# Binding a strand edge and a helix on TsaE

This site on the tRNA threonylcarbamoyladenosine biosynthesis protein TsaE, from Aquificota, posed a mixed chemical problem. A binder had to satisfy the backbone of an exposed β-strand, cover hydrophobic side chains between that strand and a helix, and accommodate the arginines lining both.

Target sequence: MEALGASLARRLTGKEVICLRGDLGSGKTTFVRGLARGLGVKREYQIRSPTFTLANEYPTASGKLIHVDLYRVRDFDWSEFVGEGVVAVEWGEGELCDVEVEIEICGESGRRVRIRFRR

The starting design, a 63-residue minibinder, paired its first strand with the target's strand and laid its helix against the target's helix.

Starting sequence: NEESFFIIEIYDEDDKLVFSIEMEGVSDEDVEFAFDKLLEQGEPGKYFVYVDEDGDVFIIKKQ

Modelled complex:
């Protein structure tokens, strides 16, 4: 899962909105750790889901990664972050999403990952 | 590493399926290598990826 995030990150221009969906434990936060790695976030920054803080920001090689989690507060207005860097939104959906990532658990250890480029 | 599998489906802006990639018995490094290679240089299509006993990654285009 992390490897997929890192690969996607290397294809980004630096201002995309990445929306992640999938059940708890499916791999959303792990995918964001991959994005962070591919964007050049230093390893001393521990990427954790911002479930309580709603949003965390990390410096990248060319800007910043903004990690948002809507699990606890679905109506949190994260649109103010758009254009300020790469925005990764756990439980994100809607017209602001440039890339949609859906993660489905298959059987005991498998994953199906659907990546939709909207722009 | 432990054996794992992924099914990866990639859609373009017209909601057209561009890649369908099945990976079996792969490590994180092998996933990254195969995925990067297919996204950068691969023709649209269906692929199967596996790693042999020597650690060599095989990328096979399916019908």
């Amino acid at each position: 899962m992390e490897a997929l995030g890192a690969s996607l990150a290397r294809r980004l221009t630096g201002k995309e909105v990445i929306c992640l969906r999938g059940d708890l434990g499916s791999g959303k936060t792990t995918f964001v750790r991959g994005l962070a790695r591919g964007l050049g976030v230093k390893r001393e920054y521990q990427i954790r889901s911002p479930t309580f803080t709603l949003a965390n920001e990390y410096p990248t090689a060319s800007g910043k990664l903004i990690h948002v989690d809507l699990y606890r507060v679905r109506d949190f207005d994260w649109s103010e972050f758009v254009g300020e860097g790469v925005v990764a939104v756990e439980w994100g959906e809607g017209e602001l999403c440039d890339v949609e990532v859906e993660i489905e658990i298959c059987g005991e250890s498998g994953r199906r990952v659907r990546i939709r480029f909207r722009r | 590493n432990e054996e794992s599998f992924f099914i990866i489906e990639i859609y373009d802006e017209d909601d057209k399926l561009v890649f369908s990639i099945e990976m079996e018995g792969v490590s994180d490094e092998d996933v990254e290598f195969a995925f990067d290679k297919l996204l950068e240089q691969g023709e649209p299509g269906k692929y199967f990826v596996y790693v042999d006993e020597d650690g060599d990654v095989f990328i096979i285009k399916k019908q």

Structures and outcomes alike were computed rather than measured, with each effect judged by comparing predicted interfaces. Every mutant was made from the best design so far, called the parent.

## The paired strand and its loop

The first mutant was F5V+D15Q. Binder Phe5 had rested against target Cys106 and Gly110, while binder Asp15 formed salt bridges with target Arg116 and Arg118. In the prediction, the pair appeared neutral and was not kept. Val5 lost the packing but retained its backbone hydrogen bond to target Arg111, and Gln15 hydrogen-bonded to target Arg116 and the Phe117 backbone, perhaps compensating for the salt bridges.

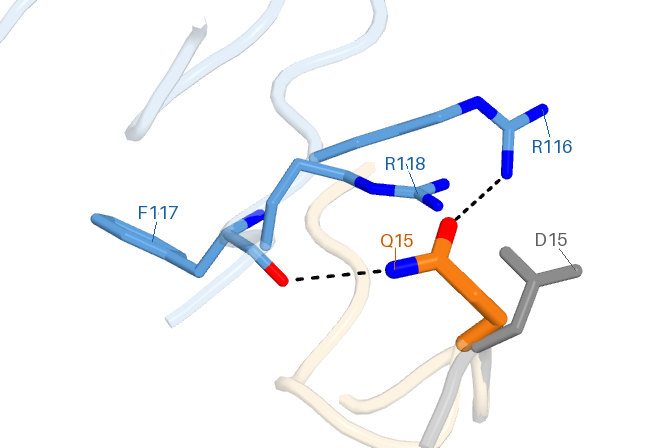
D15Q beside target Arg116, Phe117 and Arg118, with the old side chain gray, the new one orange and target residues blue. The close-ups each come from a single predicted structure, whose polar contacts are dashed; the text goes by what most predictions agree on, which may be fewer bonds.

E13F+L39K changed binder Glu13, whose backbone bonded to target Phe117, and binder Leu39, which met target Arg11 through packing and a backbone hydrogen bond. This mutant was expected to bind more weakly than the parent. Phe13 added contact with target Arg118, but Lys39 lost the hydrogen bond, and binder Val31 left target Ala3 and Leu4. Placing lysine beside arginine may have been costly, although neither edit was tested alone.

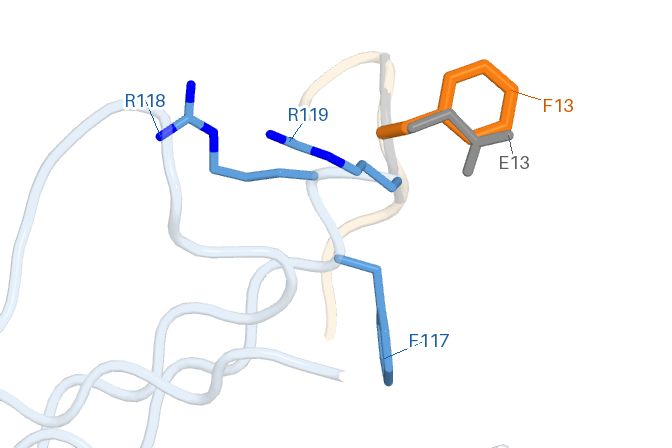
E13F with target Phe117, Arg118 and Arg119.

F5V+Y11F again removed the ring touching target Cys106 and Gly110, and took the hydroxyl from binder Tyr11, which lay against target Arg114 and Arg116. The combination was computed to be neutral for binding, so the parent stayed. Phe11 preserved both arginine contacts and the backbone bonds to target Ile115 and Phe117, suggesting that the hydroxyl contributed little.

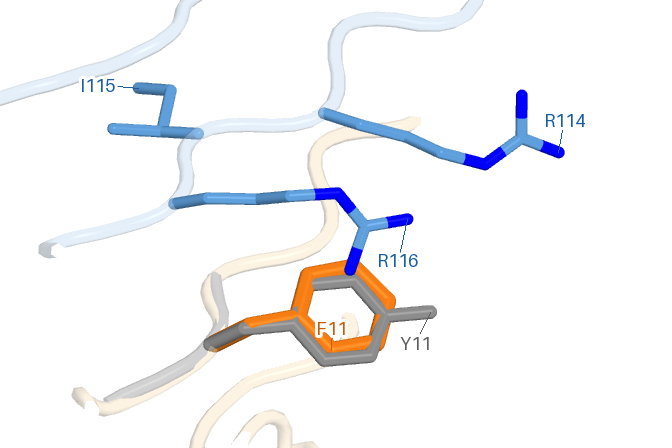
Y11F beside target Arg114, Ile115 and Arg116.

## The helix facing target Ala3 and Ser7

Y11F+E32L paired the same ring edit with replacement of binder Glu32, which touched target Ala3 and formed salt bridges with Arg10 and Arg37. In the model, this appeared to compromise binding. Leu32 lay against target Ala3 and Ser7 without either bridge, although binder Asp36 gained one to target Arg11. Since Y11F had been tolerated before, a hydrocarbon side chain near the arginines was the likelier cause.

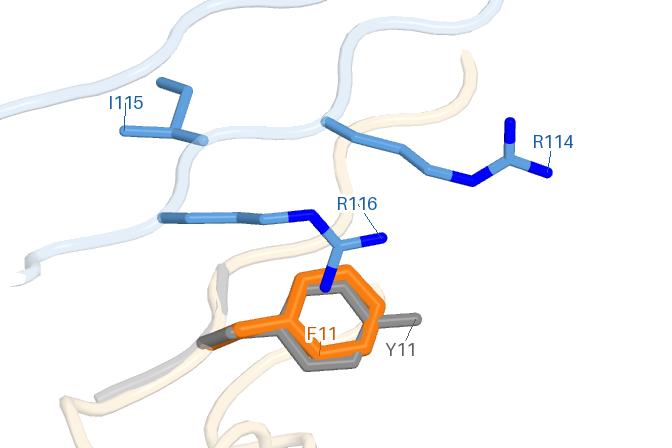
Y11F in this mutant, with target Arg114, Ile115 and Arg116.

D28I+E32Y replaced two binder acids: Asp28, which only grazed target Ala3, and Glu32, the partner of target Arg10 and Arg37. Far weaker binding than the parent's was expected. Both new residues touched target Ala3, and Tyr32 also reached Ala6 and Ser7 and hydrogen-bonded to Arg10. However, Glu32's salt bridges, binder Val31's packing and the bond from binder Asp36 to target Ser7 disappeared. Added hydrophobic contact seemed a poor substitute for that polar network.

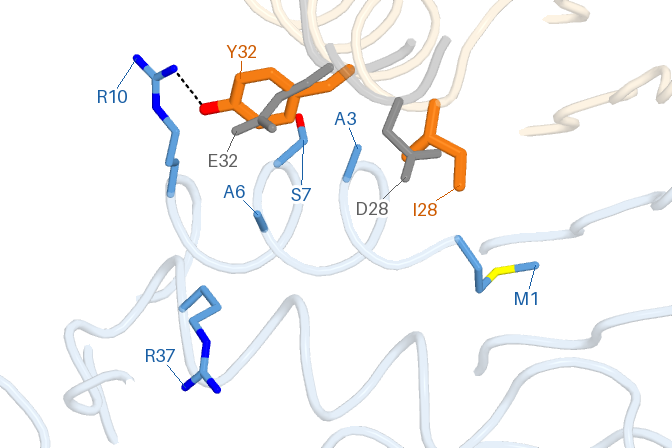
D28I+E32Y facing target Met1, Ala3, Ala6, Ser7, Arg10 and Arg37.

E9D+D36T shortened binder Glu9, salt-bridged to target Arg114, and replaced binder Asp36, which bonded to target Ser7 and Arg10. The edits were predicted to be neutral and were not carried forward. Asp9 bridged to target Arg112 instead, while Thr36 scarcely reached Ser7. New contacts from binder Asp28 to target Ala3 and binder Phe35 to target Ile115 may have offset the loss.

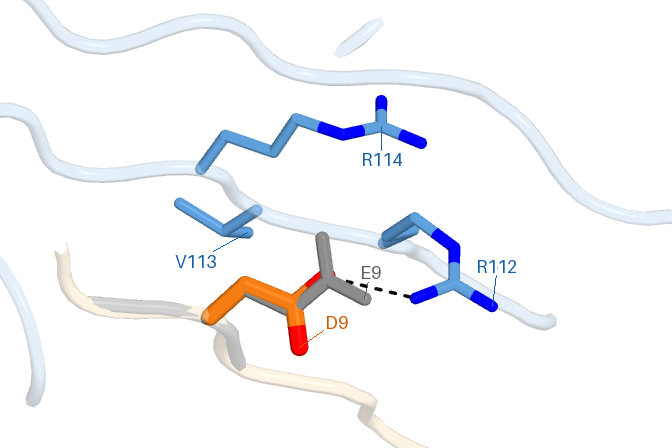
E9D alongside target Arg112, Val113 and Arg114.

V31K+L39F altered binder Val31, which sat against target Ala3 and Leu4, and binder Leu39, beside target Arg11. By the calculation, the pair appeared to boost binding, and this mutant became the parent. Lys31 hardly touched the target, whereas Phe39 spanned its Leu4, Ser7 and Arg11. Binder Ile10 also gained contact with target Ile115, and binder Phe35 with target Ala3. The interface may have settled more snugly overall, but neither edit could be credited alone.

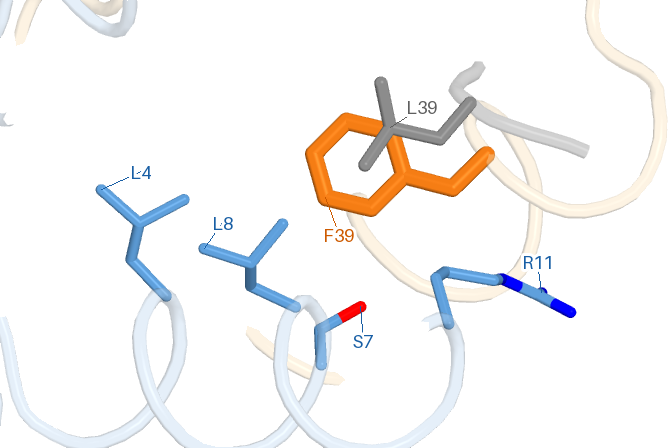
L39F among target Leu4, Ser7, Leu8 and Arg11.

## The two faces of the binder strand

E9F+E32R changed binder Glu9, now bridged to target Arg112 and Arg114, and binder Glu32, bridged to target Arg10 and Arg37. The mutant was expected to bind about as tightly as the parent, which was retained. Phe9 lay against the same two strand arginines. Arg32 touched target Ala3 and Ala6 and hydrogen-bonded to Ser7, despite the nearby positive charge of Arg10. These contacts may have repaid the lost salt bridges.

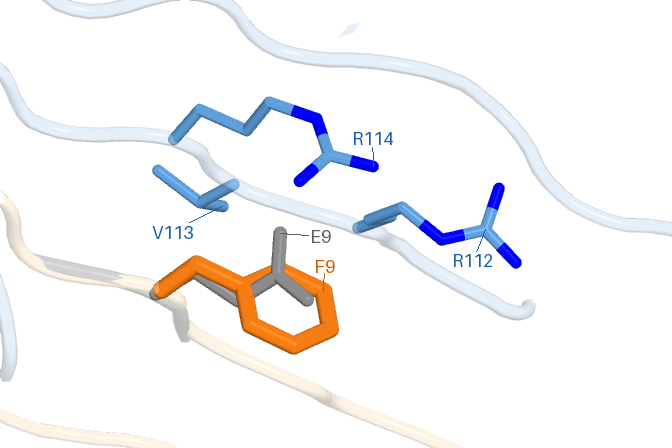
E9F alongside target Arg112, Val113 and Arg114.

In I8M+Y11Q, the edits fell on binder Ile8, which touched target Leu4, and binder Tyr11, which touched target Arg116. Together they were modelled as unfavorable for binding. Met8 reached target Ile115 as well as Leu4, and Gln11 kept the tyrosine's backbone bonds and packing partner. The contacts did not explain the decline.

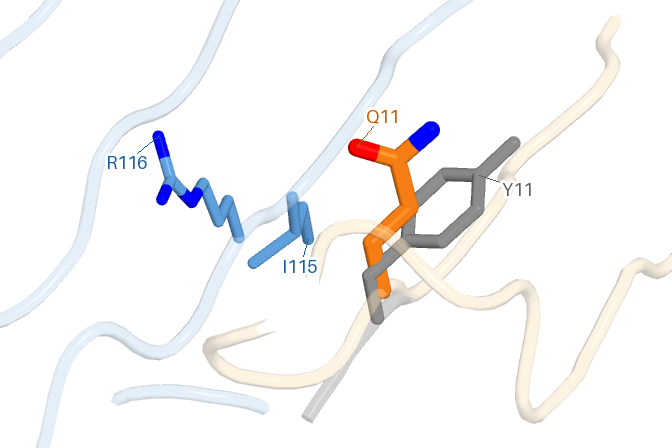
Y11Q next to target Ile115 and Arg116.

## The helix ends and the periphery

D28E+F35L lengthened binder Asp28, which lay just at the edge of target Met1, Glu2 and Ala3, and trimmed binder Phe35, which covered target Ala3 and Leu4. In the prediction, this appeared to strengthen binding, and both edits passed into a new parent. Glu28 hydrogen-bonded to the backbone of the target's first three residues, while Leu35 held on to Leu4. The extra methylene plausibly let the carboxylate cap the target helix, whose first turn offers unpaired amides, though F35L may also have contributed.

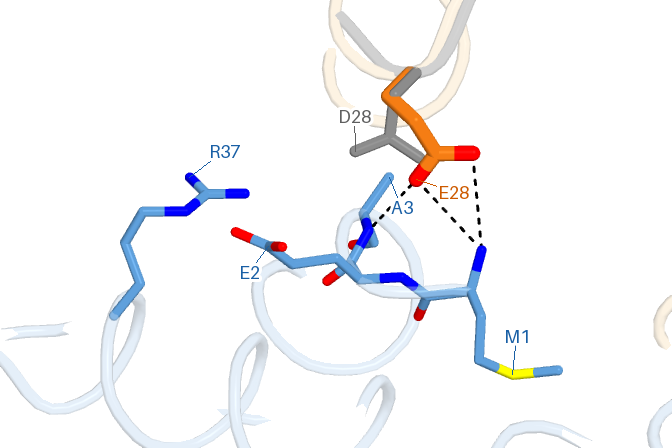
D28E with target Met1, Glu2, Ala3 and Arg37.

L38I+E43P involved binder Leu38 in the helix and Glu43 in a loop, neither in consistent contact with the target. Binding was expected to match the parent's, and the edits were dropped. The new residues also stayed clear of the target, which probably explained the indifference, although binder Leu35 picked up target Ser7.

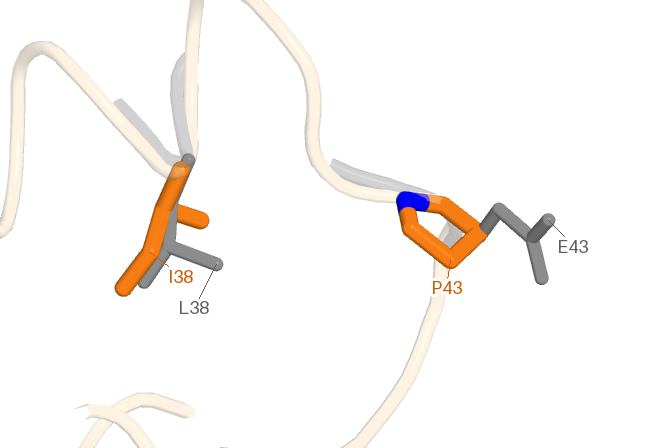
L38I+E43P, with no target residue near enough to draw.

E13I+S20D changed binder Glu13, backbone-bonded to target Phe117, and binder Ser20, on the second strand with no lasting target contact. The pair was computed to be neutral and was not adopted. Ile13 exchanged the backbone bond for packing against target Arg118 and Arg119, apparently an even trade, while Asp20 found no partner on the target.

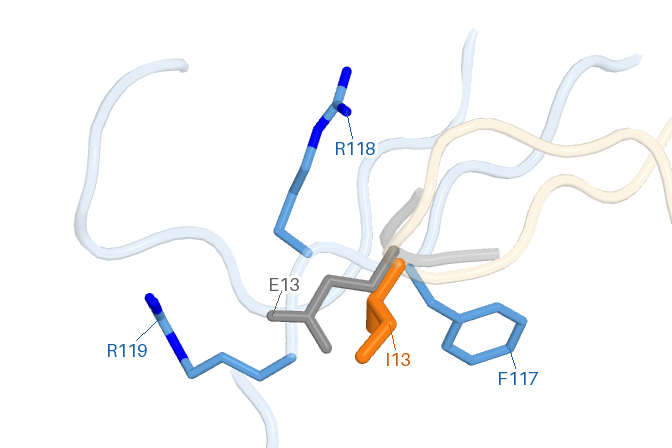
E13I near target Phe117, Arg118 and Arg119.

F6L+F39M removed two binder rings. Phe6 had touched target Met1, Leu4, Arg111 and Val113, and Phe39 had touched target Leu4, Ser7 and Arg11. As modelled, the change appeared neutral, leaving the parent in place. Leu6 kept only Arg111, Met39 lost Leu4, and binder Glu28 lost part of its cap. A new backbone bond from binder Ser4 to target Ser109 may have compensated by extending the strand pairing.

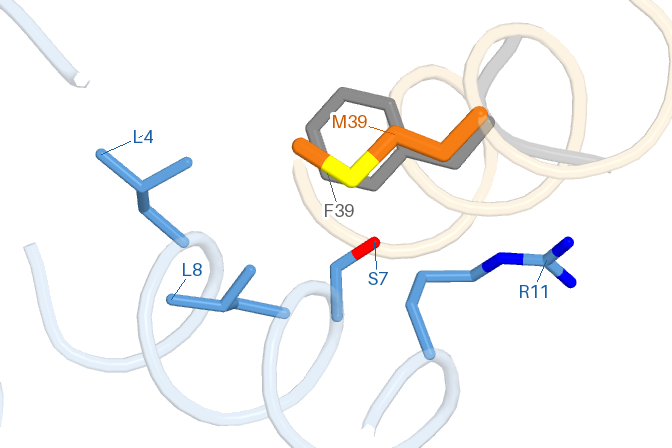
F39M among target Leu4, Ser7, Leu8 and Arg11.

E13D+E32I shortened binder Glu13, beside target Phe117, and replaced binder Glu32, which engaged target Ala3, Arg10 and Arg37. This mutant was expected to bind less tightly than the parent. Asp13 kept its backbone bond and added contact with target Arg118, but Ile32 retained only Ala3. As with leucine and tyrosine, a largely hydrophobic residue at position 32 seemed ill suited to the charged surroundings.

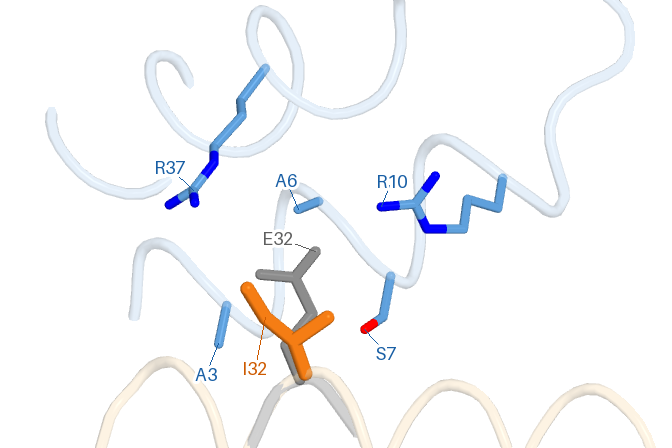
E32I facing target Ala3, Ala6, Ser7, Arg10 and Arg37.

## The side chains around target Leu4

I8M+L35W edited binder Ile8 and Leu35, both in contact with target Leu4. The combination was predicted to be unfavorable for binding. Met8 added target Ile115 and Trp35 added target Ala3, but binder Ile10 lost Ile115, binder Phe39 lost Leu4, and binder Glu28 lost its bond to target Glu2. The new side chains may have displaced their neighbors.

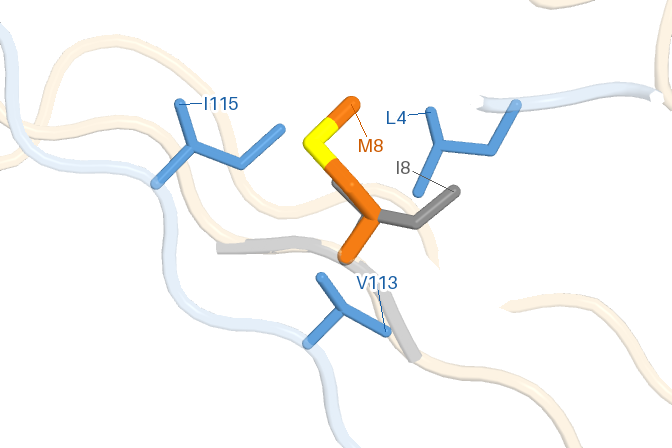
I8M with target Leu4, Val113 and Ile115.

E9D+F39L shortened binder Glu9, between target Arg112 and Arg114, and restored leucine where binder Phe39 covered target Leu4, Ser7 and Arg11. By the calculation, the pair appeared neutral, and the parent stood. Asp9 kept the Arg112 bridge, Leu39 only skimmed Ser7 and Arg11, and binder Ser4 and Tyr11 gained contact with target Ser109 and Arg114, respectively. This cautioned against attributing the earlier V31K+L39F gain to the ring alone.

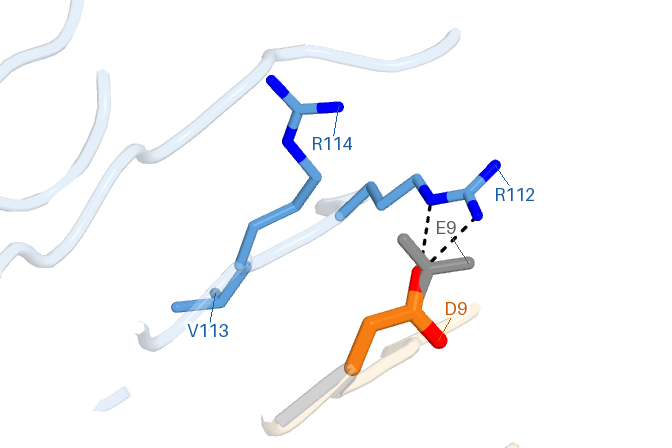
E9D in this mutant, with target Arg112, Val113 and Arg114.

I7K+I8W changed adjacent binder residues: Ile7, against target Arg112, and Ile8, against target Leu4. The mutant was expected to bind far more weakly than the parent. Lys7 kept its backbone bonds but left Arg112. Trp8 reached target Leu4 and Val113, while binder Phe6 lost both and binder Phe39 lost Leu4. Crowding by the indole and repulsion between lysine and arginine were both plausible causes.

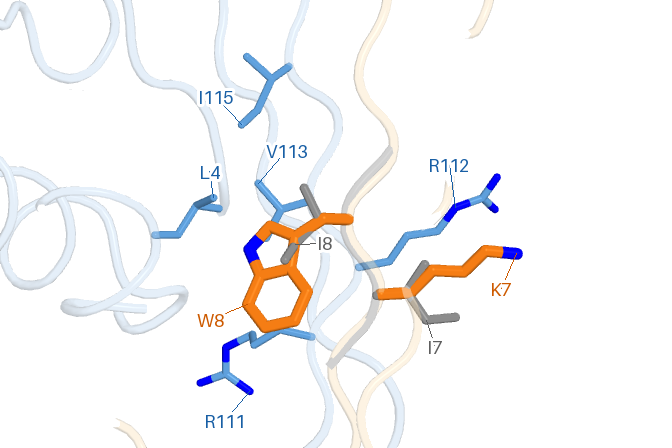
I7K+I8W with target Leu4, Arg111, Arg112, Val113 and Ile115.

E28W+F39V replaced binder Glu28, which capped the target helix, and binder Phe39, which lay across target Leu4, Ser7 and Arg11. The pair was computed to be strongly unfavorable for binding. Trp28 leaned on target Arg37 without any capping bonds, Val39 reached only Arg11, and binder Ile10 lost target Ile115. Loosening both ends of the binder helix at once probably accounted for the large drop.

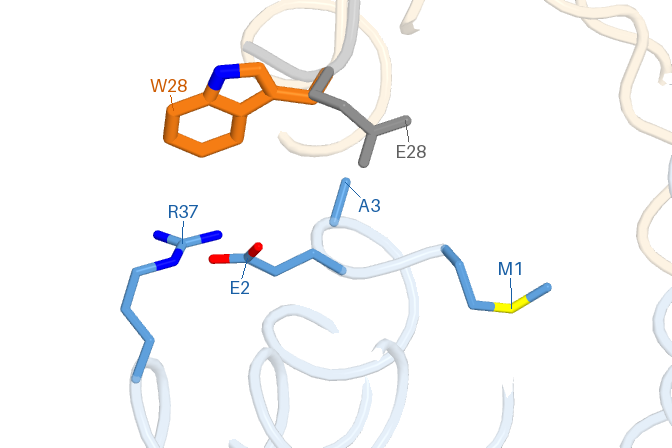
E28W with target Met1, Glu2, Ala3 and Arg37.

I8W+E9F altered binder Ile8, against target Leu4, and binder Glu9, bridged to target Arg112 and Arg114. In the model, this appeared to compromise binding severely. Phe9 replaced the bridges with packing, Trp8 touched target Leu4 and Val113, and binder Phe39 again lost Leu4. Because E9F had been tolerated in another pairing, excess bulk at position 8 was the likelier problem.

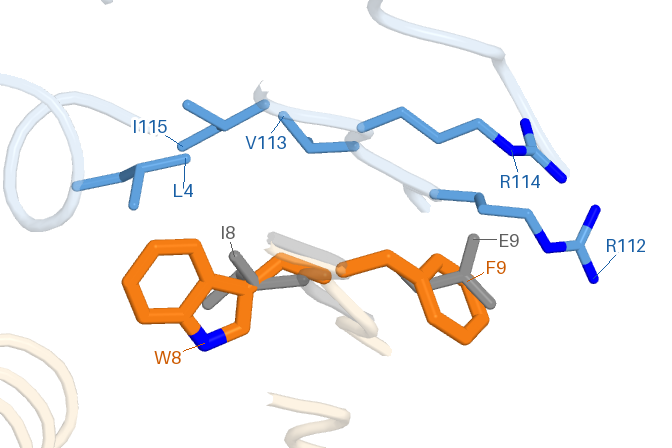
I8W+E9F with target Leu4, Arg112, Val113, Arg114 and Ile115.

## The interface as a whole

The best design carried V31K+L39F and D28E+F35L. It was predicted to bind far better than the starting design, and its interface was modelled with confidence.

Final sequence: NEESFFIIEIYDEDDKLVFSIEMEGVSEEDKEFALDKLFEQGEPGKYFVYVDEDGDVFIIKKQ

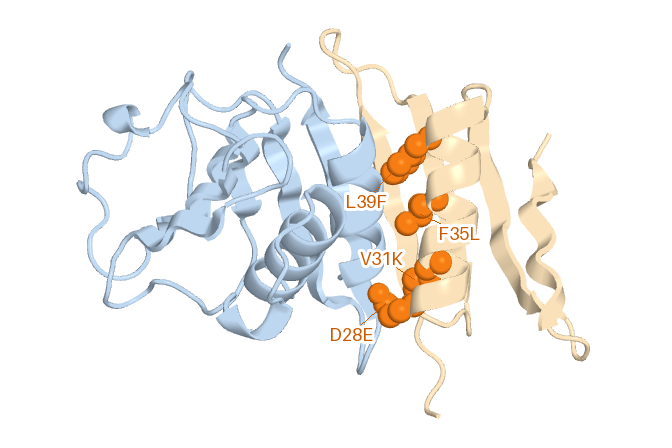
The final complex, with the target pale blue, the binder pale orange and side chains that differ from the start as orange spheres.

The predictions favored a binder strand paired with target Arg111 through Phe117, using the backbone of binder positions 5, 7, 9, 11 and 13. Binder Phe6, Ile8, Ile10 and Leu35 covered the hydrophobic strip formed by target Leu4, Val113, Ile115 and Phe117. Position 8 did best with isoleucine, since every mutant carrying methionine or tryptophan there fared worse. Facing the strand's arginines, position 9 accepted an acid or phenylalanine, and position 11 accepted tyrosine or phenylalanine.

On the binder helix, the predictions favored a glutamate at 28 that could reach the target's first helical turn, together with leucine at 35. Position 32 seemed to need a long, charged side chain, with glutamate the natural complement and arginine tolerated in one pairing. Position 39 accepted phenylalanine, methionine or leucine alongside Lys31.

Because edits always came in pairs, these single-position preferences remained inferences. With that caution, the predictions argued against extra bulk around target Leu4, hydrophobic replacements at binder positions 28 and 32, lysine at 7 or 39 beside target arginines, glutamine at 11, and a side chain as short as valine at 39.